Mutating a minibinder against selenoprotein B

The target is bacterial selenoprotein B of the glycine/betaine/sarcosine/D-proline reductase family.

Target sequence: MTDRSEQPSMTFEEFRRSFYYGSRTDLRFKFLASLPDDAAADAVARILRTVGQACDTGDWDAVQDAVIAEQDAAYGPADPVEATVADAPFAPVRQPLPELPLALITAGGVFRRGDDPLGPDGPSQQEVLGREHVKRALSGPPSLSEISVDTPPAELTARHPGYDATSAHRDPNAVFPLDVLREVAETGGVSLASTHYGFVGATAQGRLRDRVAPEWAQRLLEAKVGAALLVAT

Starting binder sequence: MTTTRATERGWTVEATRDDRAVRVTFTKGRRRRVTVYPSPFIPVNSGDLLDLGDDAAIAQRLRVRALVELADDLAAA

Predicted complex (target, then binder):
Amino acid sequence: MTDRSEQPSMTFEEFRRSFYYGSRTDLRFKFLASLPDDAAADAVARILRTVGQACDTGDWDAVQDAVIAEQDAAYGPADPVEATVADAPFAPVRQPLPELPLALITAGGVFRRGDDPLGPDGPSQQEVLGREHVKRALSGPPSLSEISVDTPPAELTARHPGYDATSAHRDPNAVFPLDVLREVAETGGVSLASTHYGFVGATAQGRLRDRVAPEWAQRLLEAKVGAALLVAT
Amino acid sequence: MTTTRATERGWTVEATRDDRAVRVTFTKGRRRRVTVYPSPFIPVNSGDLLDLGDDAAIAQRLRVRALVELADDLAAA
Repeated sequence: MTDRSEQPSMTFEEFRRSFYYGSRTDLRFKFLASLPDDAAADAVARILRTVGQACDTGDWDAVQDAVIAEQDAAYGPADPVEATVADAPFAPVRQPLPELPLALITAGGVFRRGDDPLGPDGPSQQEVLGREHVKRALSGPPSLSEISVDTPPAELTARHPGYDATSAHRDPNAVFPLDVLREVAETGGVSLASTHYGFVGATAQGRLRDRVAPEWAQRLLEAKVGAALLVAT
Repeated sequence: MTTTRATERGWTVEATRDDRAVRVTFTKGRRRRVTVYPSPFIPVNSGDLLDLGDDAAIAQRLRVRALVELADDLAAA
């Protein structure tokens, strides 16, 4: 079957707005960040060539096809891609998971509606994509949101400058899969901590390591968390 | 070697534990994603799923269930 049969036609306005983050779930350019410089330049050149043709012909569906093809080439290799671990201070899990309180931790900027770690006047998702807010976020530490294990997904939202939060707004389980963990816990496959966590905001790696991680580790220790499932964005 | 397989809304996830790693494969039509988790401390990456649009949460749910269910086998080894 074609990979376009269920997707709406693309307009120039939608293409123009997709270069950072847009409303179209099928138009994403984040894949460029994972490519070597030459491959990224070639992908951009192919897409822009097609845009030039579309300006002459009106065929913006061809641009959509080009973007999807470049995404698929970048994200779905024929061979497995191994995830790797740099030298990091990991503690081994020495007991079965059902014997350890498991905490879910996301970098996806998830928090409960009405419990924004930046307060009731915290910025909107659109505002955090703005140039001035990104600059401010890099100058201070991110906040840690605490989320009760029984919080339904409808009470959660996300705010993050570094990924397209549209999927998380539609279903937070995309970046904070608490529902499936509760399902496994009901059959005894895991034991869930009472509190789970989200990083809200972004920061430089050095600031995270030196300023916030020790405090957050202490919170986890005080909550008697025995294992963590980390979700990156 | 332990393998789990599940399908939801056209996405098939297959998770296979091999030696000390878990391989997770997602497929729907021509779309395919494969990730290998050689350590339980490697973060579950949601970025590789976010371009799936409305299916991102389903794929993440299927992946997390597979990883958690296979983790007890890893701890026992």

All structures and binding outcomes here are computed predictions, with no experimental measurement behind them.

1. The first round tries R31N+A57D on the starting binder, our initial incumbent. Binder Arg31, on strand 4, forms a salt bridge with target Asp72, while Ala57, on the helix, rests against target Asp171, Asn173 and Ala174. Carrying both mutations, the binder is predicted to be far weaker, and they are dropped. No reliable bound arrangement emerges. An aspartate beside target Asp171 may be repelled, but the loss of Arg31 could also be responsible.

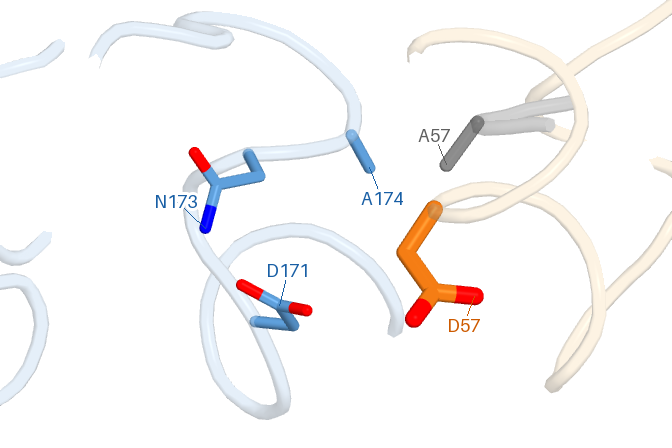
A57D beside target Asp171, Asn173 and Ala174, with the old side chain gray, the new one orange and target residues blue. The close-ups each come from a single predicted structure, whose polar contacts are dashed; the text goes by what most predictions agree on, which may be fewer bonds.

2. D51M changes a binder loop aspartate that lies against target Tyr75. The predicted effect on binding is neutral, so Asp51 stays. Methionine keeps the tyrosine contact and also reaches target Gln71, which suggests that this spot accepts a nonpolar side chain without rewarding it.

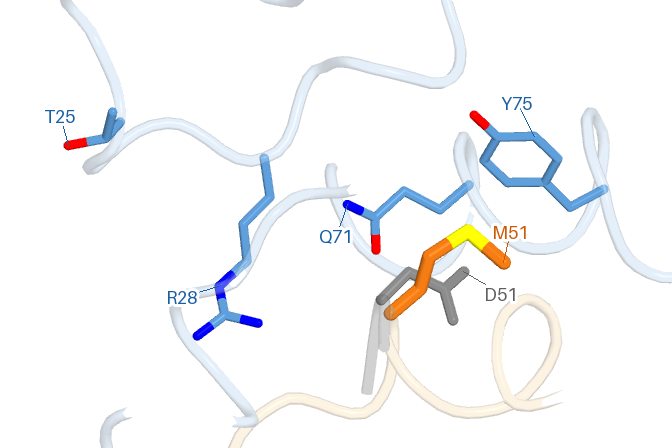
D51M with target Thr25, Arg28, Gln71 and Tyr75.

3. R65A shortens a binder helix arginine that leans on target Val180 and pairs with target Glu183. The mutation is expected to render the binder less potent, and Arg65 is retained. Alanine only grazes Val180 and cannot form the salt bridge. Arginine probably suits this site because its hydrocarbon stem covers the valine while its charged tip meets the glutamate.

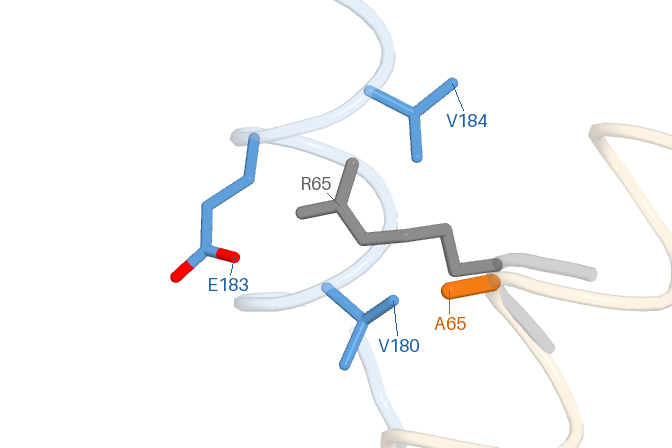
R65A with target Val180, Glu183 and Val184.

4. D54L replaces a binder loop aspartate that forms a salt bridge with target Arg170. Carrying it, the binder is modelled to bind like the incumbent, which stands. Leucine finds no lasting partner, and binder Leu50 loses touch with target Tyr163. The salt bridge apparently contributes little overall, as is common when water competes for the charges.

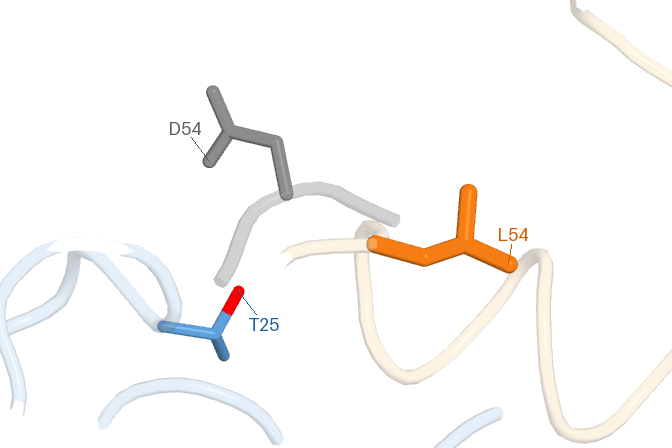
D54L near target Thr25, with the old binder laid onto the new pose.

5. V34I enlarges a valine on binder strand 4 that has no persistent target contact. Once it is in the sequence, predicted affinity is essentially unchanged, so Val34 stays. Isoleucine reaches target Pro80 and the binder shifts, pairing its Asp48 with target Lys30 and setting its Leu50 against target Val175 and Thr233. Binder Ser46 loses its hydrogen bonds to target Ala232, so gains and losses may cancel.

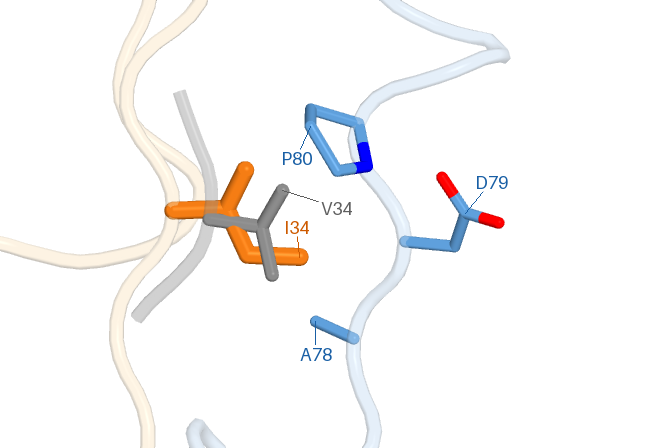
V34I with target Ala78, Asp79 and Pro80, the old binder superposed on the new pose.

6. D72N removes the charge from a binder helix residue that hydrogen-bonds to the backbone of target Leu97. With this mutation the binder is predicted to be stronger, and it becomes the incumbent. Asparagine keeps that bond, adds another to the backbone of target Gly189 and nestles against Leu97. Its amide can donate hydrogen bonds to backbone carbonyls, which a charged aspartate cannot, and this plausibly explains the gain. Elsewhere, binder Val68 meets target Leu97, binder Leu50 meets target Val175, and the backbone of binder Gly53 bonds to target Ser167.

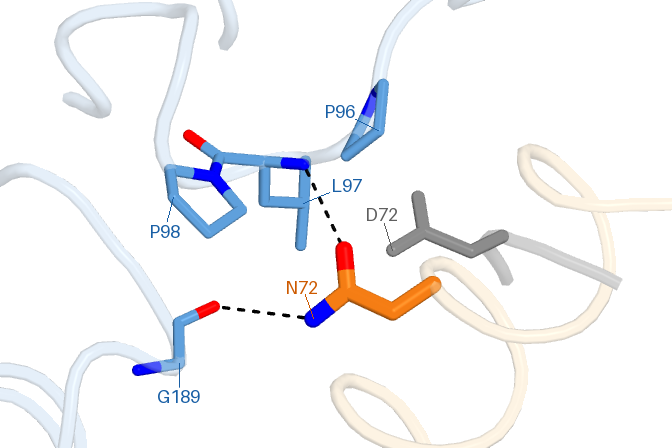
D72N with target Pro96, Leu97, Pro98 and Gly189, the old binder superposed on the new pose.

7. A71Q lengthens a binder helix alanine that touches target Leu97. The computed effect on binding is neutral, and the incumbent stands. Glutamine retains that contact and hydrogen-bonds to the backbone of target Val93 and Gln95. However, binder Asn72 stops packing against Leu97, which may offset the new bonds.

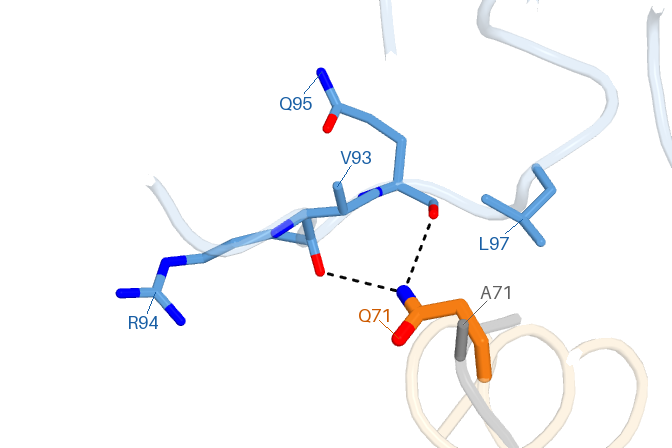
A71Q with target Val93, Arg94, Gln95 and Leu97, the old binder superposed on the new pose.

8. R30G+L50S alters binder loop residues: Arg30 brushes target Asp65, and Leu50 lies against target Tyr163 and Val175. The pair is expected to render the binder neither more nor less potent, and is not kept. Gly30 has no stable contact, while Ser50 trades the nonpolar contacts for a bond from its backbone to target Ser167. The binder shifts, its Asp48 meeting target Thr233 and its Ser46 losing the bonds to target Ala232. Neither original side chain seems essential.

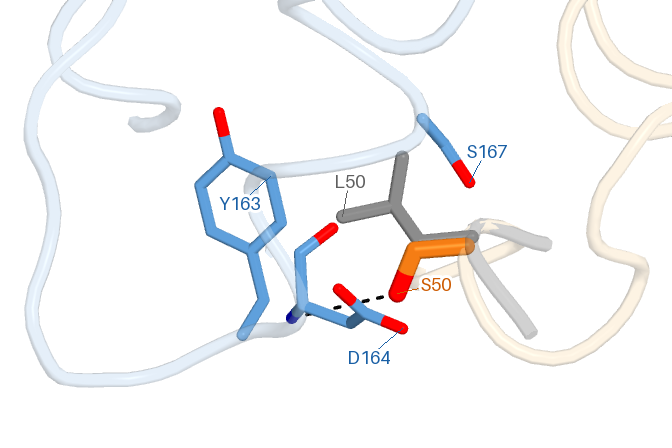
L50S with target Tyr163, Asp164 and Ser167, the old binder superposed on the new pose.

9. D18V+P43L changes binder Asp18, on strand 2 and without a steady partner, and Pro43, on strand 5 against target Phe90 and Leu230. Carrying both, the binder is predicted to bind better and becomes the incumbent. Val18 also lacks a steady partner. Leu43 lies along target Leu230, Val231 and Ala232, while binder Pro38 and Ile42 take up target Phe90. A better fit to this nonpolar strand may help, as may removing a negative charge, but the round cannot separate them.

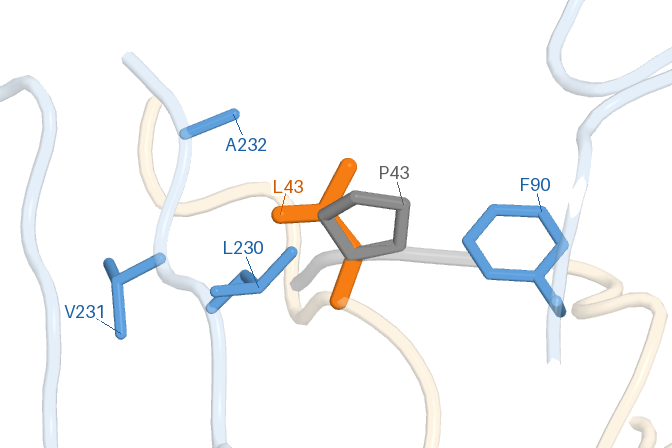
P43L with target Phe90, Leu230, Val231 and Ala232.

10. R23V+L43R replaces binder Arg23, on strand 3 and now without a lasting contact, and Leu43, which covers target Leu230 through Ala232. With these in the sequence, expected affinity is unchanged, and neither is kept. Val23 finds no partner, and Arg43 lies against target Phe90 and Leu230, its long stem perhaps standing in for leucine. Binder Pro38 loses target Val85 and Phe90, while binder Val44 gains target Val231 and binder Asp51 gains target Arg28.

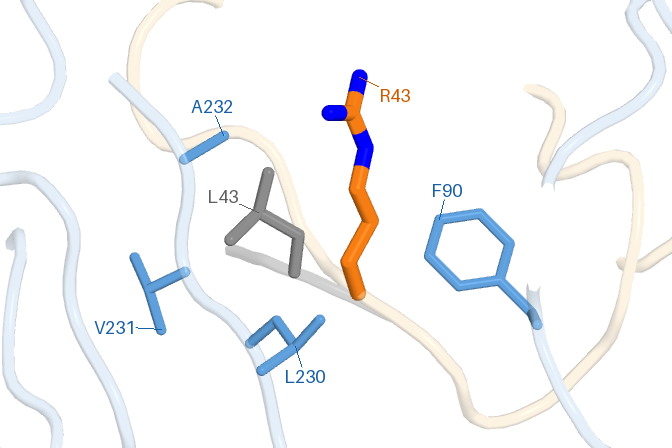
L43R with target Phe90, Leu230, Val231 and Ala232.

11. V18F+G29L adds bulk at binder Val18, which has no steady contact, and at loop residue Gly29, which skims target Gln7. Carrying the pair, the binder is predicted to be weaker, so the incumbent stays. Phe18 gains no partner, Leu29 only brushes target Glu6, and binder Ile42 comes away from target Phe90. The loop may need glycine's flexibility, or phenylalanine may fit poorly; the contacts do not settle which.

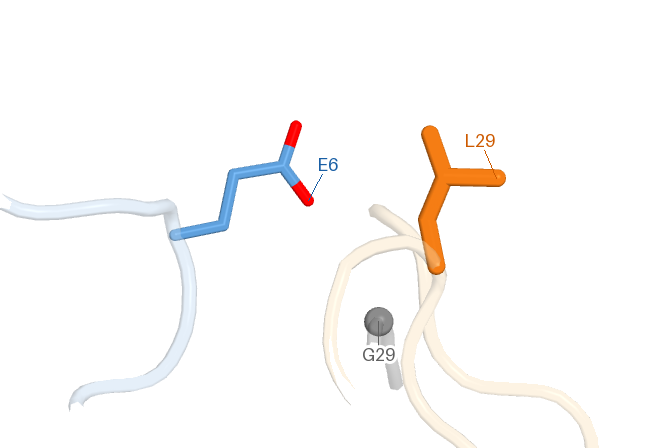
G29L near target Glu6, the old binder superposed on the new pose.

12. N45F+V64E changes binder loop residue Asn45, in light contact with target Ala232 and Thr233, and helix residue Val64, seated among target Pro177, Val180, Leu181 and Leu229. The predicted effect on binding is strongly negative, and both are discarded. The complex cannot be modelled with confidence. Burying glutamate in a nonpolar patch is a likely cause, since its charge must shed water, although the bulky phenylalanine may contribute.

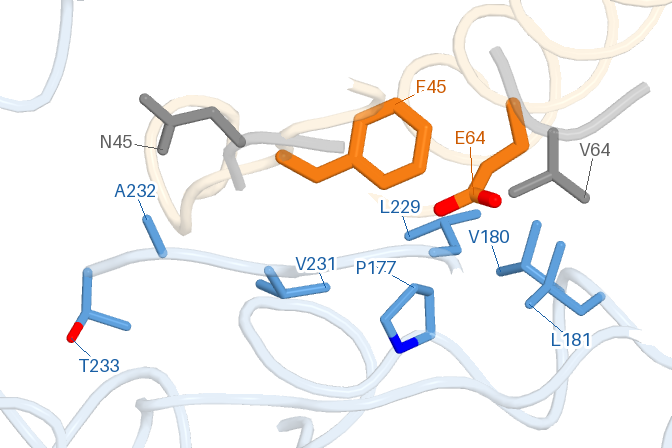
N45F+V64E with target Pro177, Val180, Leu181, Leu229, Val231, Ala232 and Thr233.

13. S46A removes the hydroxyl from a binder loop serine that touches target Val175 and bonds to target Ala232 through both backbone and side chain. The mutation leaves the binder about as potent in prediction, and Ser46 stays. Alanine preserves the Val175 contact and the backbone bond, so the hydroxyl looks dispensable. Binder Ile42 also gains a backbone bond to target Leu230, and binder Val44 meets target Val231, which may compensate.

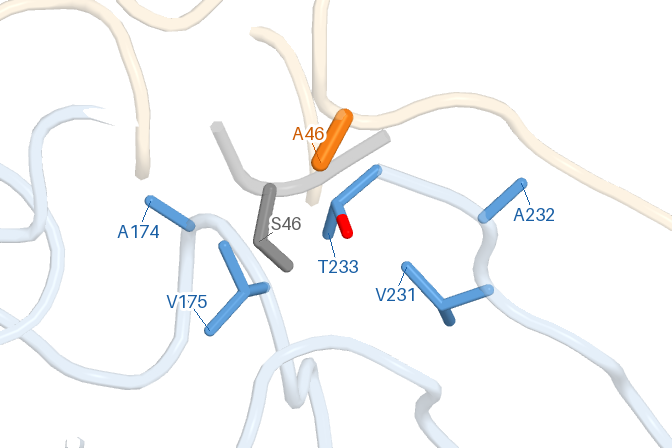
S46A with target Ala174, Val175, Val231, Ala232 and Thr233.

14. V68I extends a binder helix valine resting on target Leu97. Carrying it, the binder is expected to bind like the incumbent, so Val68 remains. Isoleucine additionally reaches target Leu181, and a shift brings binder Arg31 to target Asp72 and binder Arg33 and Val34 to target Tyr75. Why these additions bring no advantage is unclear from the contacts.

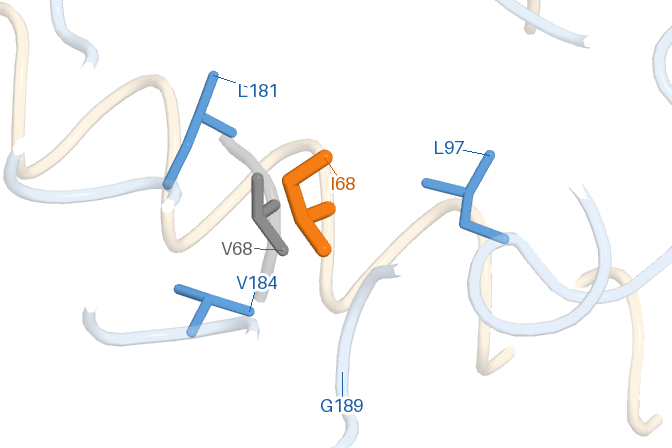
V68I with target Leu97, Leu181, Val184 and Gly189.

15. A71Q is tried on an incumbent that now includes D18V+P43L, with binder Ala71 still against target Leu97. Once it is in the sequence, predicted affinity is higher, and this design becomes the incumbent. Glutamine again touches Leu97 and bonds to the backbone of target Val93 and Gln95. The binder shifts: its Arg31 and Arg33 form salt bridges with target Asp72, and Arg33 meets target Tyr75. Binder Leu43 stops packing against target Leu230, and binder Val44 gives up its backbone bonds to that strand. Comparison with round 7 suggests that glutamine's value depends on the surrounding sequence and pose.

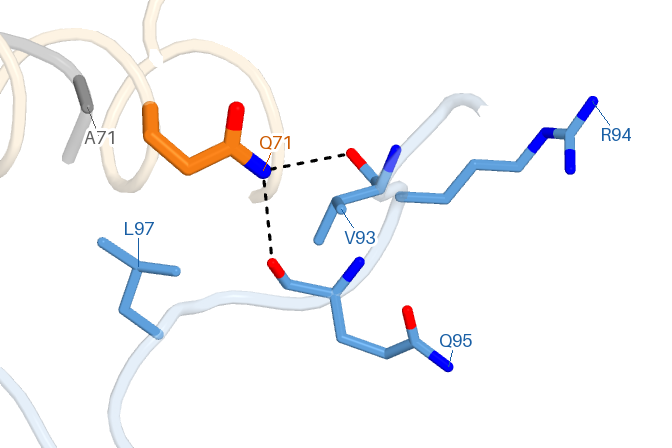
A71Q with target Val93, Arg94, Gln95 and Leu97.

16. V18D restores the starting aspartate on binder strand 2, where valine now grazes target Glu82. Carrying it, the binder is predicted to be far weaker, and Val18 is kept. Asp18 makes no stable contact, but the binder moves. Its Arg33 loses the bridge to target Asp72, its Pro38 leaves target Ala88 and its Ser39 leaves target Phe90, although contacts appear with target Ser167 and Leu229. Repulsion is a plausible cause, since binder Asp19 already lies near target Glu82 in the incumbent.

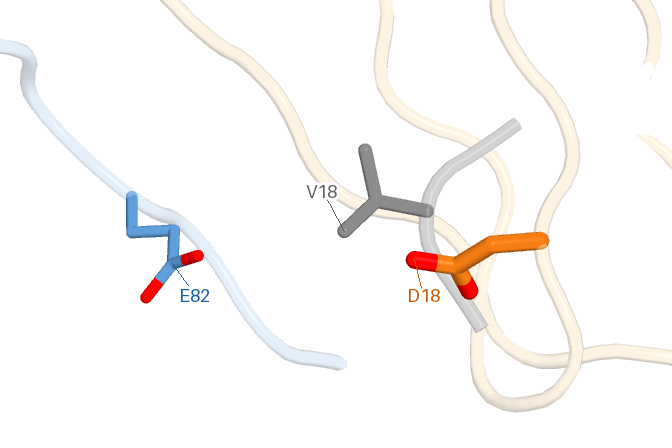
V18D near target Glu82.

The best design overall comes from round 15 and carries D18V+P43L+A71Q+D72N. It is predicted to bind far better than the start, with a confidently modelled interface.

Final binder sequence: MTTTRATERGWTVEATRVDRAVRVTFTKGRRRRVTVYPSPFILVNSGDLLDLGDDAAIAQRLRVRALVELQNDLAAA

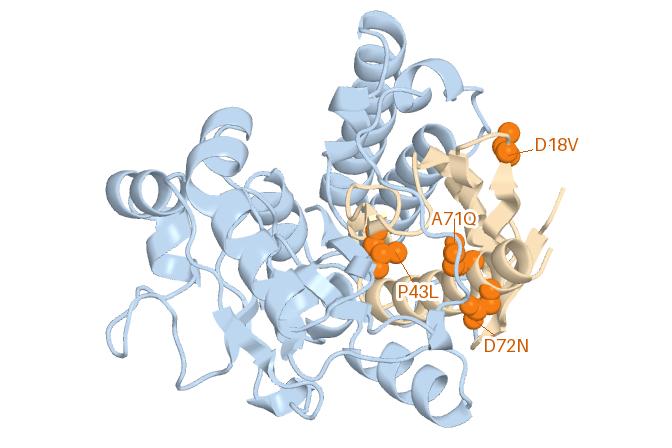
The whole final complex, with the target pale blue, the binder pale orange and side chains that differ from the start as orange spheres.

The predictions favor a binder helix that matches the target's nonpolar patches: valine at 64 against target Pro177, Val180 and Leu181, and valine or isoleucine at 68 against target Leu97. Arginine suits binder position 65, where it spans target Val180 and Glu183. Neutral amides are favored for bonding to target backbone, with asparagine at binder position 72 and, alongside Val18 and Leu43, glutamine at 71.

Away from the helix, the favored design pairs the backbone of its Phe41, Leu43 and Asn45 with the target strand at Leu230 and Ala232. Nonpolar binder Pro38 and Ile42 cover target Phe90, and positively charged binder Arg31 and Arg33 face target Asp72. Binder loop positions 46, 50, 51 and 54 tolerate the substitutions tried.

The predictions argue against aspartate at binder position 18, near target Glu82, and against trimming binder Arg65. Acidic residues at binder positions 57 and 64, loss of Arg31, and added bulk at 18, 29 or 45 also look risky, although each is tested only together with another mutation.